Engineer: The target is an IS4 family transposase from Enterobacterales: MPLQTVCQKFFSASLPDVHSFRINVLVSMAVALTHGADLTLTSLGRSLPGRAHVKNKIKRVDRALGNTALHRDIPRIQHLLTHTITSLMPFCVIAVDWTGWHDRNWYLLRASLVCNGRSLPLMSEVVPAELAQNSDVQCRFLDRLHDAIPKDKAVTIITDAGFRTDWFRHVSQLGWSFTGRVRGCISFRLDGDKSG

The starting minibinder is: MKFIAVRLAIQHILDYIQVRRAMKEAGDSDDDIDKLYRAEKTVGRKLGKLIKAVENGASKKKIQKALDNFIQAMEDFEDTL

Structure prediction before any mutation:
């Protein structure tokens, strides 16, 4: 069975309240990436399956990427993907960090599962730069992560910089452990779950 | 196992959608966005290698290595943005 068909069936069954057209376009773009497409409008469009003219495929990608409904679906899709993957782990070590560019007014907040010394993306959120250090924003992101991970999983949160005592207090209130680096300070660790 | 590469690709596309929306709201053109993400070619190659390893029935060790390489490529791309 072709990879695209199998994936479309799986994600449609897993996300029944997301319109199937949005799932199909999302899966088509993901399969294009697996075949070597770049994350650009033209590369994704050229790589879509089917007999349509390339210019129409590019317009289809453009409309999908700008679709407000698909954008609103992102948290639920990330919830499903996070839940499914973390359910398979005996325990979770999750890195949370920021990615940003100094000439932009926004940062990308991302949670990633640490696997064999590598990171597997779980959730992300674009945050306005003026809110990047806002503890309410950070704690709401942590709540999204907590809601997606099965309650019986031991979780350790790893952070490097830009997180403050409210964040670590919230991690503890969720019943999770943390290890982290405070900017300009010796790192503190409350750790009971780093064993593999 | 064969779905994990598509899951990773989906997660990467969801990041792309969010970043693209933020860039468009800031006034960046499609060309500006495309230029930013053109360096992402390595991610696509590593994902393709992972899919081929799964399709060809490679050993668990080989599949794990291909997955690690794909994840590393995603991390490297993010670090260069």
């Amino acid at each position: 069975m072709p990879l695209q068909t199998v994936c479309q069936k799986f994600f449609s069954a897993s996300l029944p309240d997301v319109h199937s057209f949005r799932i199909n376009v999302l899966v088509s773009m993901a399969v294009a990436l697996t075949h070597g497409a770049d994350l650009t409008l033209t590369s994704l469009g050229r790589s879509l399956p089917g007999r349509a003219h390339v210019k129409n495929k590019i317009k289809r990608v453009d409309r999908a990427l700008g679709n407000t409904a698909l954008h609103r679906d992102i948290p639920r899709i990330q919830h499903l993907l996070t839940h499914t993957i973390t359910s398979l782990m005996p325990f979770c070590v999750i890195a949370v960090d920021w990615t940003g560019w100094h000439d932009r007014n926004w940062y990308l907040l991302r949670a990633s599962l640490v696997c064999n010394g590598r990171s597997l993306p779980l959730m992300s959120e674009v945050v306005p730069a003026e809110l990047a250090q806002n503890s309410d924003v950070q704690c709401r992101f942590l709540d999204r992560l907590h809601d997606a991970i099965p309650k019986d999983k031991a979780v350790t949160i790893i952070t490097d910089a830009g997180f403050r005592t409210d964040w670590f207090r919230h991690v503890s209130q969720l019943g999770w452990s943390f290890t982290g680096r405070v900017r300009g300070c010796i790192s503190f660790r409350l750790d009971g779950d780093k064993s593999g | 196992m064969k779905f994990i590469a598509v899951r990773l690709a989906i997660q990467h596309i969801l990041d792309y959608i969010q970043v693209r929306r933020a860039m468009k709201e800031a006034g960046d053109s499609d060309d500006d966005i495309d230029k930013l993400y053109r360096a992402e070619k390595t991610v696509g190659r590593k994902l393709g290698k992972l899919i081929k390893a799964v399709e060809n029935g490679a050993s668990k060790k080989k599949i794990q290595k291909a997955l690690d390489n794909f994840i590393q490529a995603m991390e490297d791309f993010e670090d260069t943005l």

Where do they meet?

Analyst: The binder's first helix lies along a largely hydrophobic target surface that includes Leu26, Ala30, Ile74 and Leu81. Its second and third helices add flanking contacts. Every structure and binding effect we discuss is computed, not measured.

Engineer: Call the best design so far the template. Substituted residues are the binder's, and their contacts the target's. Should I prioritize tyrosine in place of Asp28, a loop residue salt-bridged to Arg104, with histidine in place of Gln72, which hydrogen-bonds to Arg118 from helix 3?

Analyst: No particular reason; predicted binding is about unchanged. Tyr28 only grazes Asp103 and His72 has no lasting partner, so both original links seem dispensable.

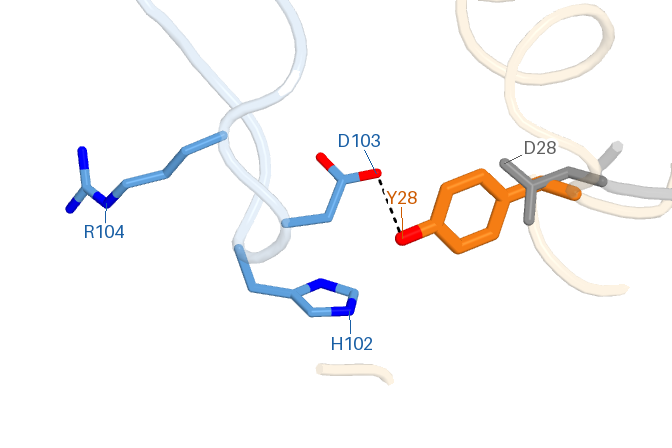
Tyrosine (orange) in place of Asp28 (gray), near target Asp103 and Arg104 (blue). The close-ups each come from a single predicted structure, whose polar contacts are dashed; only those that persist from model to model count as bonds in the text.

Engineer: Rate phenylalanine in place of the binder's terminal Leu81, which rests against Trp101 and hydrogen-bonds to it through its backbone.

Analyst: Neutral, the predictions suggest. The ring touches Thr99 and Trp101 but the hydrogen bond goes, perhaps an even trade.

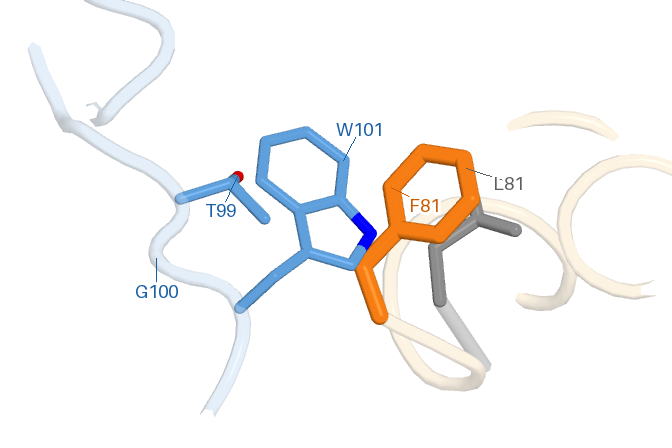
Phenylalanine in place of binder Leu81, near target Thr99 and Trp101.

Engineer: Assume helix 1 gets tyrosine in place of Val6, which touches Leu3 and Cys7, and phenylalanine in place of Ile13, which touches Leu26, Met29, Ala30 and Leu33. Is binding predicted to drop?

Analyst: No, it's predicted to stay level. Tyr6 reaches Ala30, Val31 and Thr34, while Phe13 exchanges Ala30 and Leu33 for Leu65. The rings appear to redistribute packing without improving it.

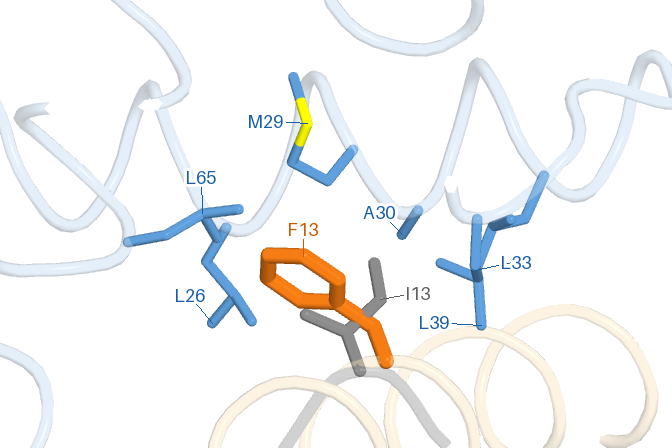
Phenylalanine in place of Ile13, near target Leu26, Met29 and Leu65.

Engineer: Leu14, in helix 1, nestles against Leu26, Ile74 and Ile77, and Asp68, in helix 3, grazes Arg118. Does tyrosine in place of Leu14, with glycine in place of Asp68, enhance binding?

Analyst: No, it reduces predicted binding, and the mutant cannot be placed reliably on the target. Tyrosine may be too bulky or polar here, or glycine may loosen its helix.

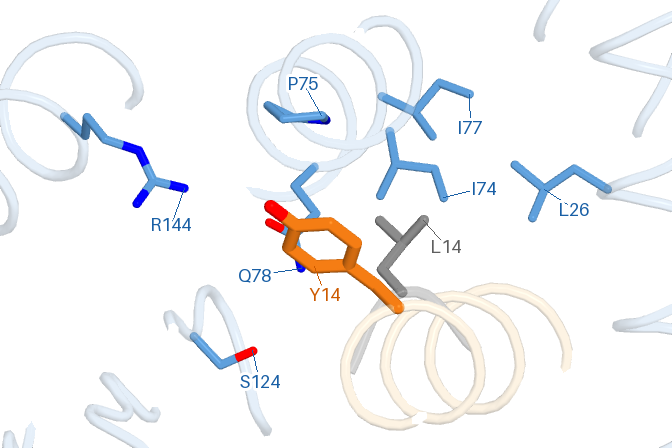
Tyrosine in place of Leu14, near target Leu26, Ile74 and Ile77.

Engineer: I'm considering ordering tyrosine in place of Leu14 with valine in place of Ile17, which touches Leu65, Leu70 and Ile74 one turn along. Better or worse than the template?

Analyst: Worse; computed binding drops, again without a dependable pose. Tyr14 is common to both mutants and is the likelier cause, though neither isolates it.

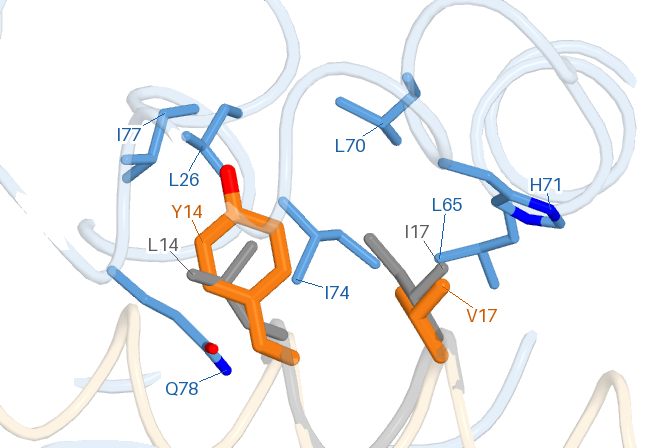
Tyrosine in place of Leu14 and valine in place of Ile17, near target Leu65, Ile74 and Ile77.

Engineer: Arg20, in helix 1, salt-bridges to Asp62 and touches Leu65. Asp34, in helix 2, touches Thr40 and hydrogen-bonds to Leu41's backbone. Should I prioritize leucine in place of Arg20 with threonine in place of Asp34?

Analyst: No particular reason; expected binding is similar. Both positions disengage, but new links elsewhere, including binder Asp32 to target Arg104, may compensate.

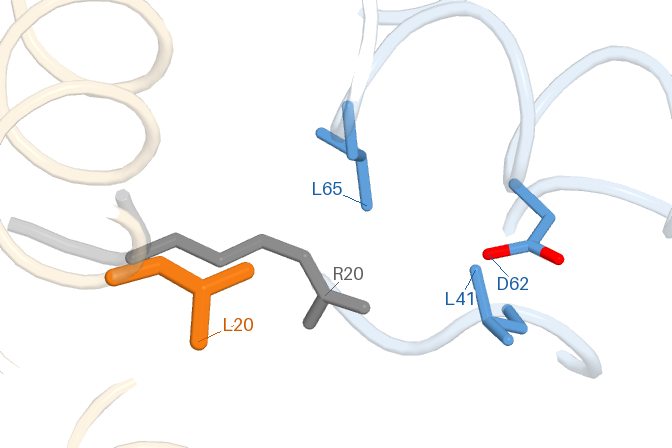
Leucine in place of Arg20, near target Asp62 and Leu65.

Engineer: Rate leucine in place of Arg7, which lies against target Phe11 and Leu81 from helix 1, with serine in place of Glu78, which salt-bridges to Arg110 from helix 3.

Analyst: Beneficial, by prediction, and this mutant becomes the template. Leu7 keeps both contacts and adds Thr84, binder Ile4 reaches target Leu88, and Ser78 has no lasting partner. Leucine plausibly suits this oily patch better than a charged side chain, though the two substitutions' effects can't be separated.

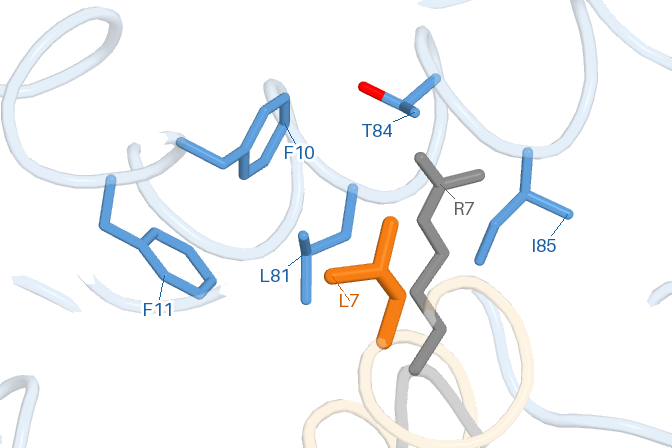
Leucine in place of Arg7, near target Phe11, Leu81 and Thr84.

Engineer: Gln11, in helix 1, touches target Leu81, Pro121 and Leu122, hydrogen-bonding to Leu122's backbone. Assume isoleucine in place of Gln11, plus alanine in place of Asp79, unengaged in helix 3. Does predicted binding drop?

Analyst: No, it's predicted to hold. Ile11 loses Leu122 but keeps the other two, suggesting that the hydrogen bond is optional.

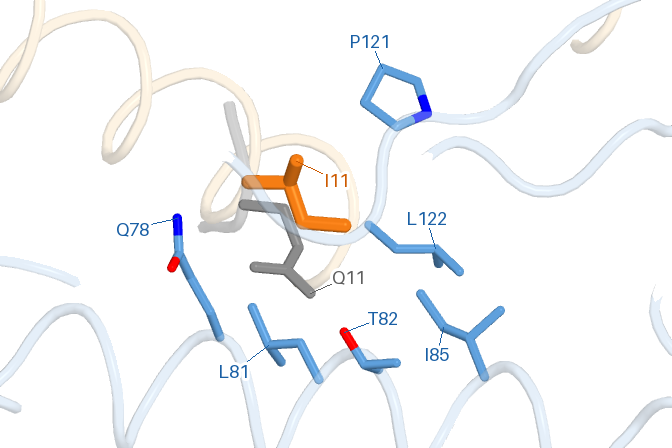
Isoleucine in place of Gln11, near target Leu81, Pro121 and Leu122.

Engineer: Arg20 still meets Asp62 and Leu65, and Leu36, in helix 2, leans on Trp101. Does glutamate in place of Arg20, with glycine in place of Leu36, enhance binding?

Analyst: No, it sharply reduces modelled binding. The binder shifts, Glu20 just brushes Leu65, and Gly36 loses Trp101. Repulsion from Asp62 would explain why leucine is tolerated at position 20, but the glycine could also be responsible.

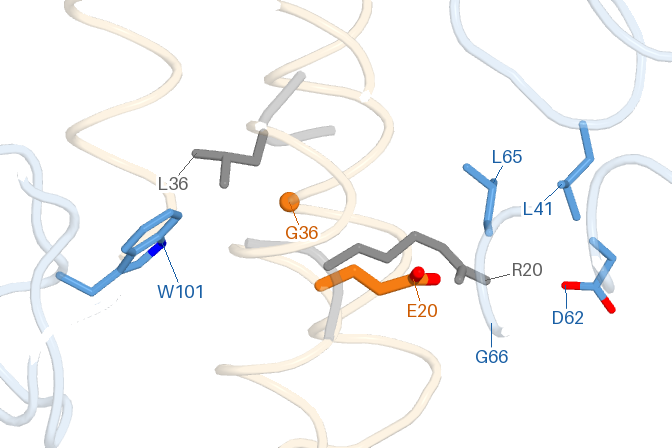
Glutamate in place of Arg20 and glycine in place of Leu36, near target Asp62, Leu65 and Trp101.

Engineer: I might order leucine in place of Glu40, a helix 2 residue with no consistent contact in this template. Better or worse?

Analyst: Far better; predicted binding improves greatly, making this the template. Leu40 settles against Leu33 and the binder repositions, bringing its Ile10 to target Val27 and its Ile17 to target His71. Leucine probably covers nonpolar surface that a carboxylate suits poorly.

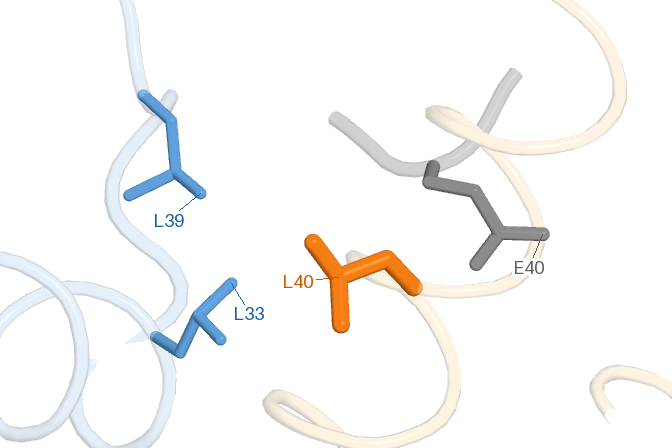
Leucine in place of Glu40, near target Leu33 and Leu39, with the old binder laid onto the new pose.

Engineer: In helix 1, should I prioritize isoleucine in place of Lys2, which touches Leu3, with leucine in place of Ala9, which touches Ala30?

Analyst: Yes; predicted binding rises, and both join the template. Leu9 spans Ala30 and Leu33, while Ile2 makes no lasting contact. The longer reach at position 9 is the likelier explanation, but it isn't tested alone.

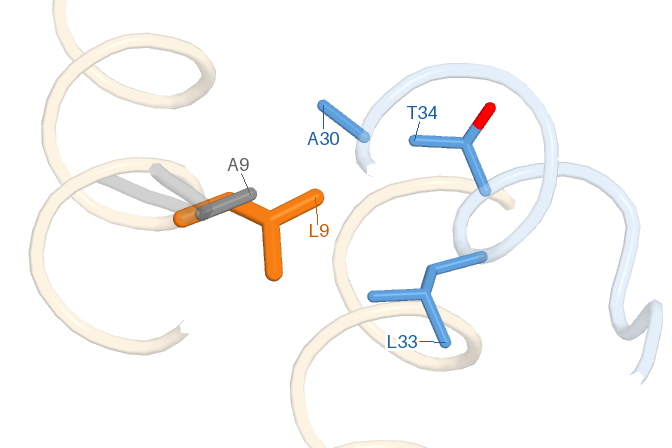
Leucine in place of Ala9, near target Ala30 and Leu33.

Engineer: Rate isoleucine in place of Asp32, unengaged in helix 2, with glutamate in place of Gln72, which now only skims Arg118.

Analyst: Predicted to be neutral. Ile32 stays unengaged and Glu72 still skims Arg118, so both are probably too peripheral to matter.

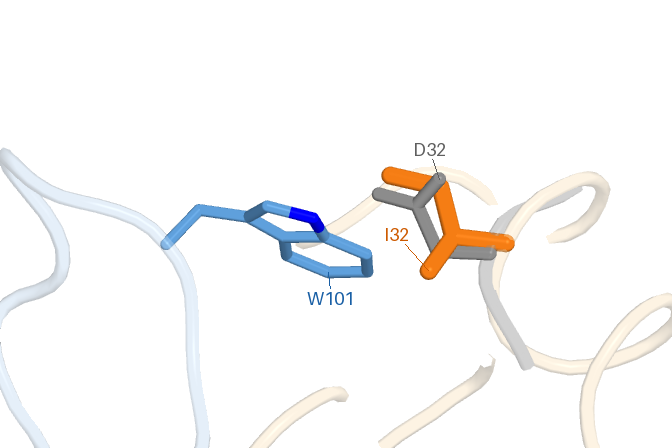
Isoleucine in place of Asp32, with target Trp101.

Engineer: Assume phenylalanine in place of Val6, now touching Leu3, and valine in place of Ile13, now touching Met29, Ala30 and Leu33. Is binding predicted to drop?

Analyst: No, it's expected to stay level. Phe6 adds Cys7, Val27, Ala30, Val31 and Thr34, while Val13 touches only Leu26. A gain at one position may cancel a loss at the other.

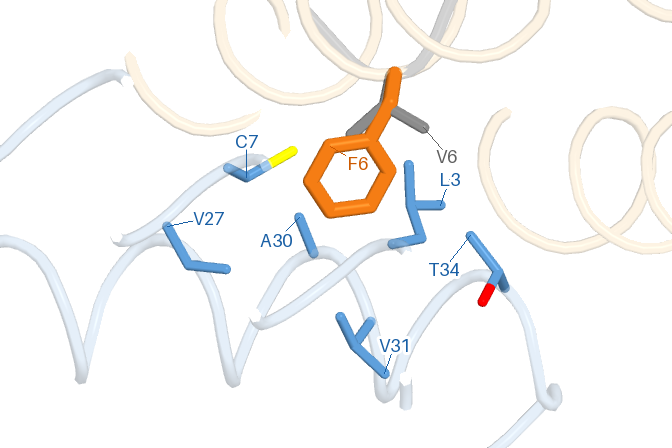
Phenylalanine in place of Val6, near target Leu3, Val27 and Val31.

Engineer: Leu7 now contacts target Phe10, Leu81 and Thr84, and Leu9 covers Ala30 and Leu33. Does tyrosine in place of Leu7, with glycine in place of Leu9, enhance binding?

Analyst: No, computed binding falls steeply. Tyr7 touches target Leu81 and Ile85 and hydrogen-bonds to Pro121's backbone, but Gly9 scarcely reaches its partners. Glycine may cost both packing and helix stability, and tyrosine may fit less well than leucine.

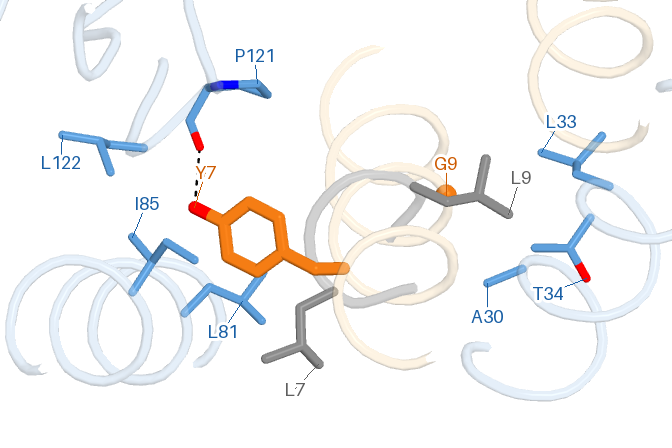
Tyrosine in place of Leu7 and glycine in place of Leu9, near target Ala30, Leu33, Leu81 and Pro121.

Engineer: Suppose I order isoleucine in place of Leu8, which meets Ile85 and Leu120 from helix 1. Better or worse?

Analyst: Neither; predicted binding is about the same. Ile8 keeps Leu120 and loses Ile85, apparently a minor contact.

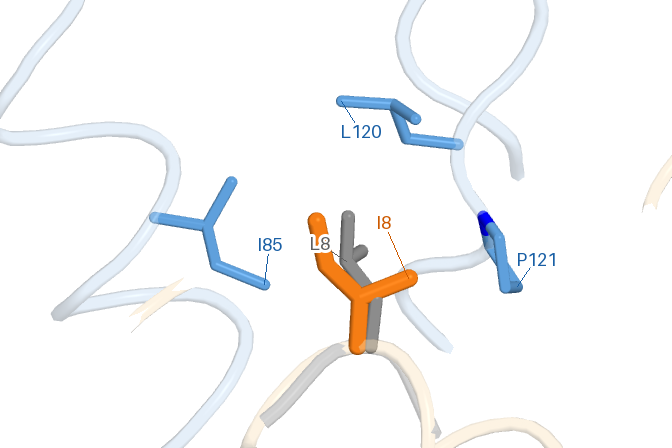
Isoleucine in place of Leu8, near target Ile85 and Leu120.

Engineer: Which design comes out best?

Analyst: The template carrying Ile2, Leu7, Leu9, Leu40 and Ser78, whose interface is confidently modelled. It is predicted to bind far better than the start: MIFIAVLLLIQHILDYIQVRRAMKEAGDSDDDIDKLYRALKTVGRKLGKLIKAVENGASKKKIQKALDNFIQAMEDFSDTL

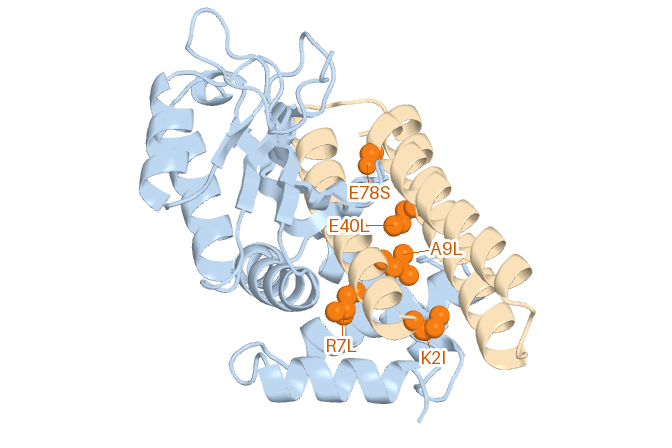
The final complex, with the target pale blue, the binder pale orange and the substituted side chains as orange spheres.

Engineer: So what does this target want from a binder?

Analyst: The predictions favor aliphatic side chains against its hydrophobic helices. The clearest case is binder Leu40 against target Leu33. Binder Leu7, by target Phe10 and Leu81, and binder Leu9, by target Ala30 and Leu33, are favored too, though only as parts of paired substitutions. The binder's Ile10, Ile13, Leu14 and Ile17 complete that face, while its Asp15 and Gln18, never varied, hydrogen-bond to target Ser124.

In the pairings tried, aromatic rings at binder positions 6 and 13 bring no predicted gain, and several outlying polar links seem expendable. The predictions argue against tyrosine at 14, tyrosine at 7 combined with glycine at 9, and glutamate at 20, near target Asp62, combined with glycine at 36.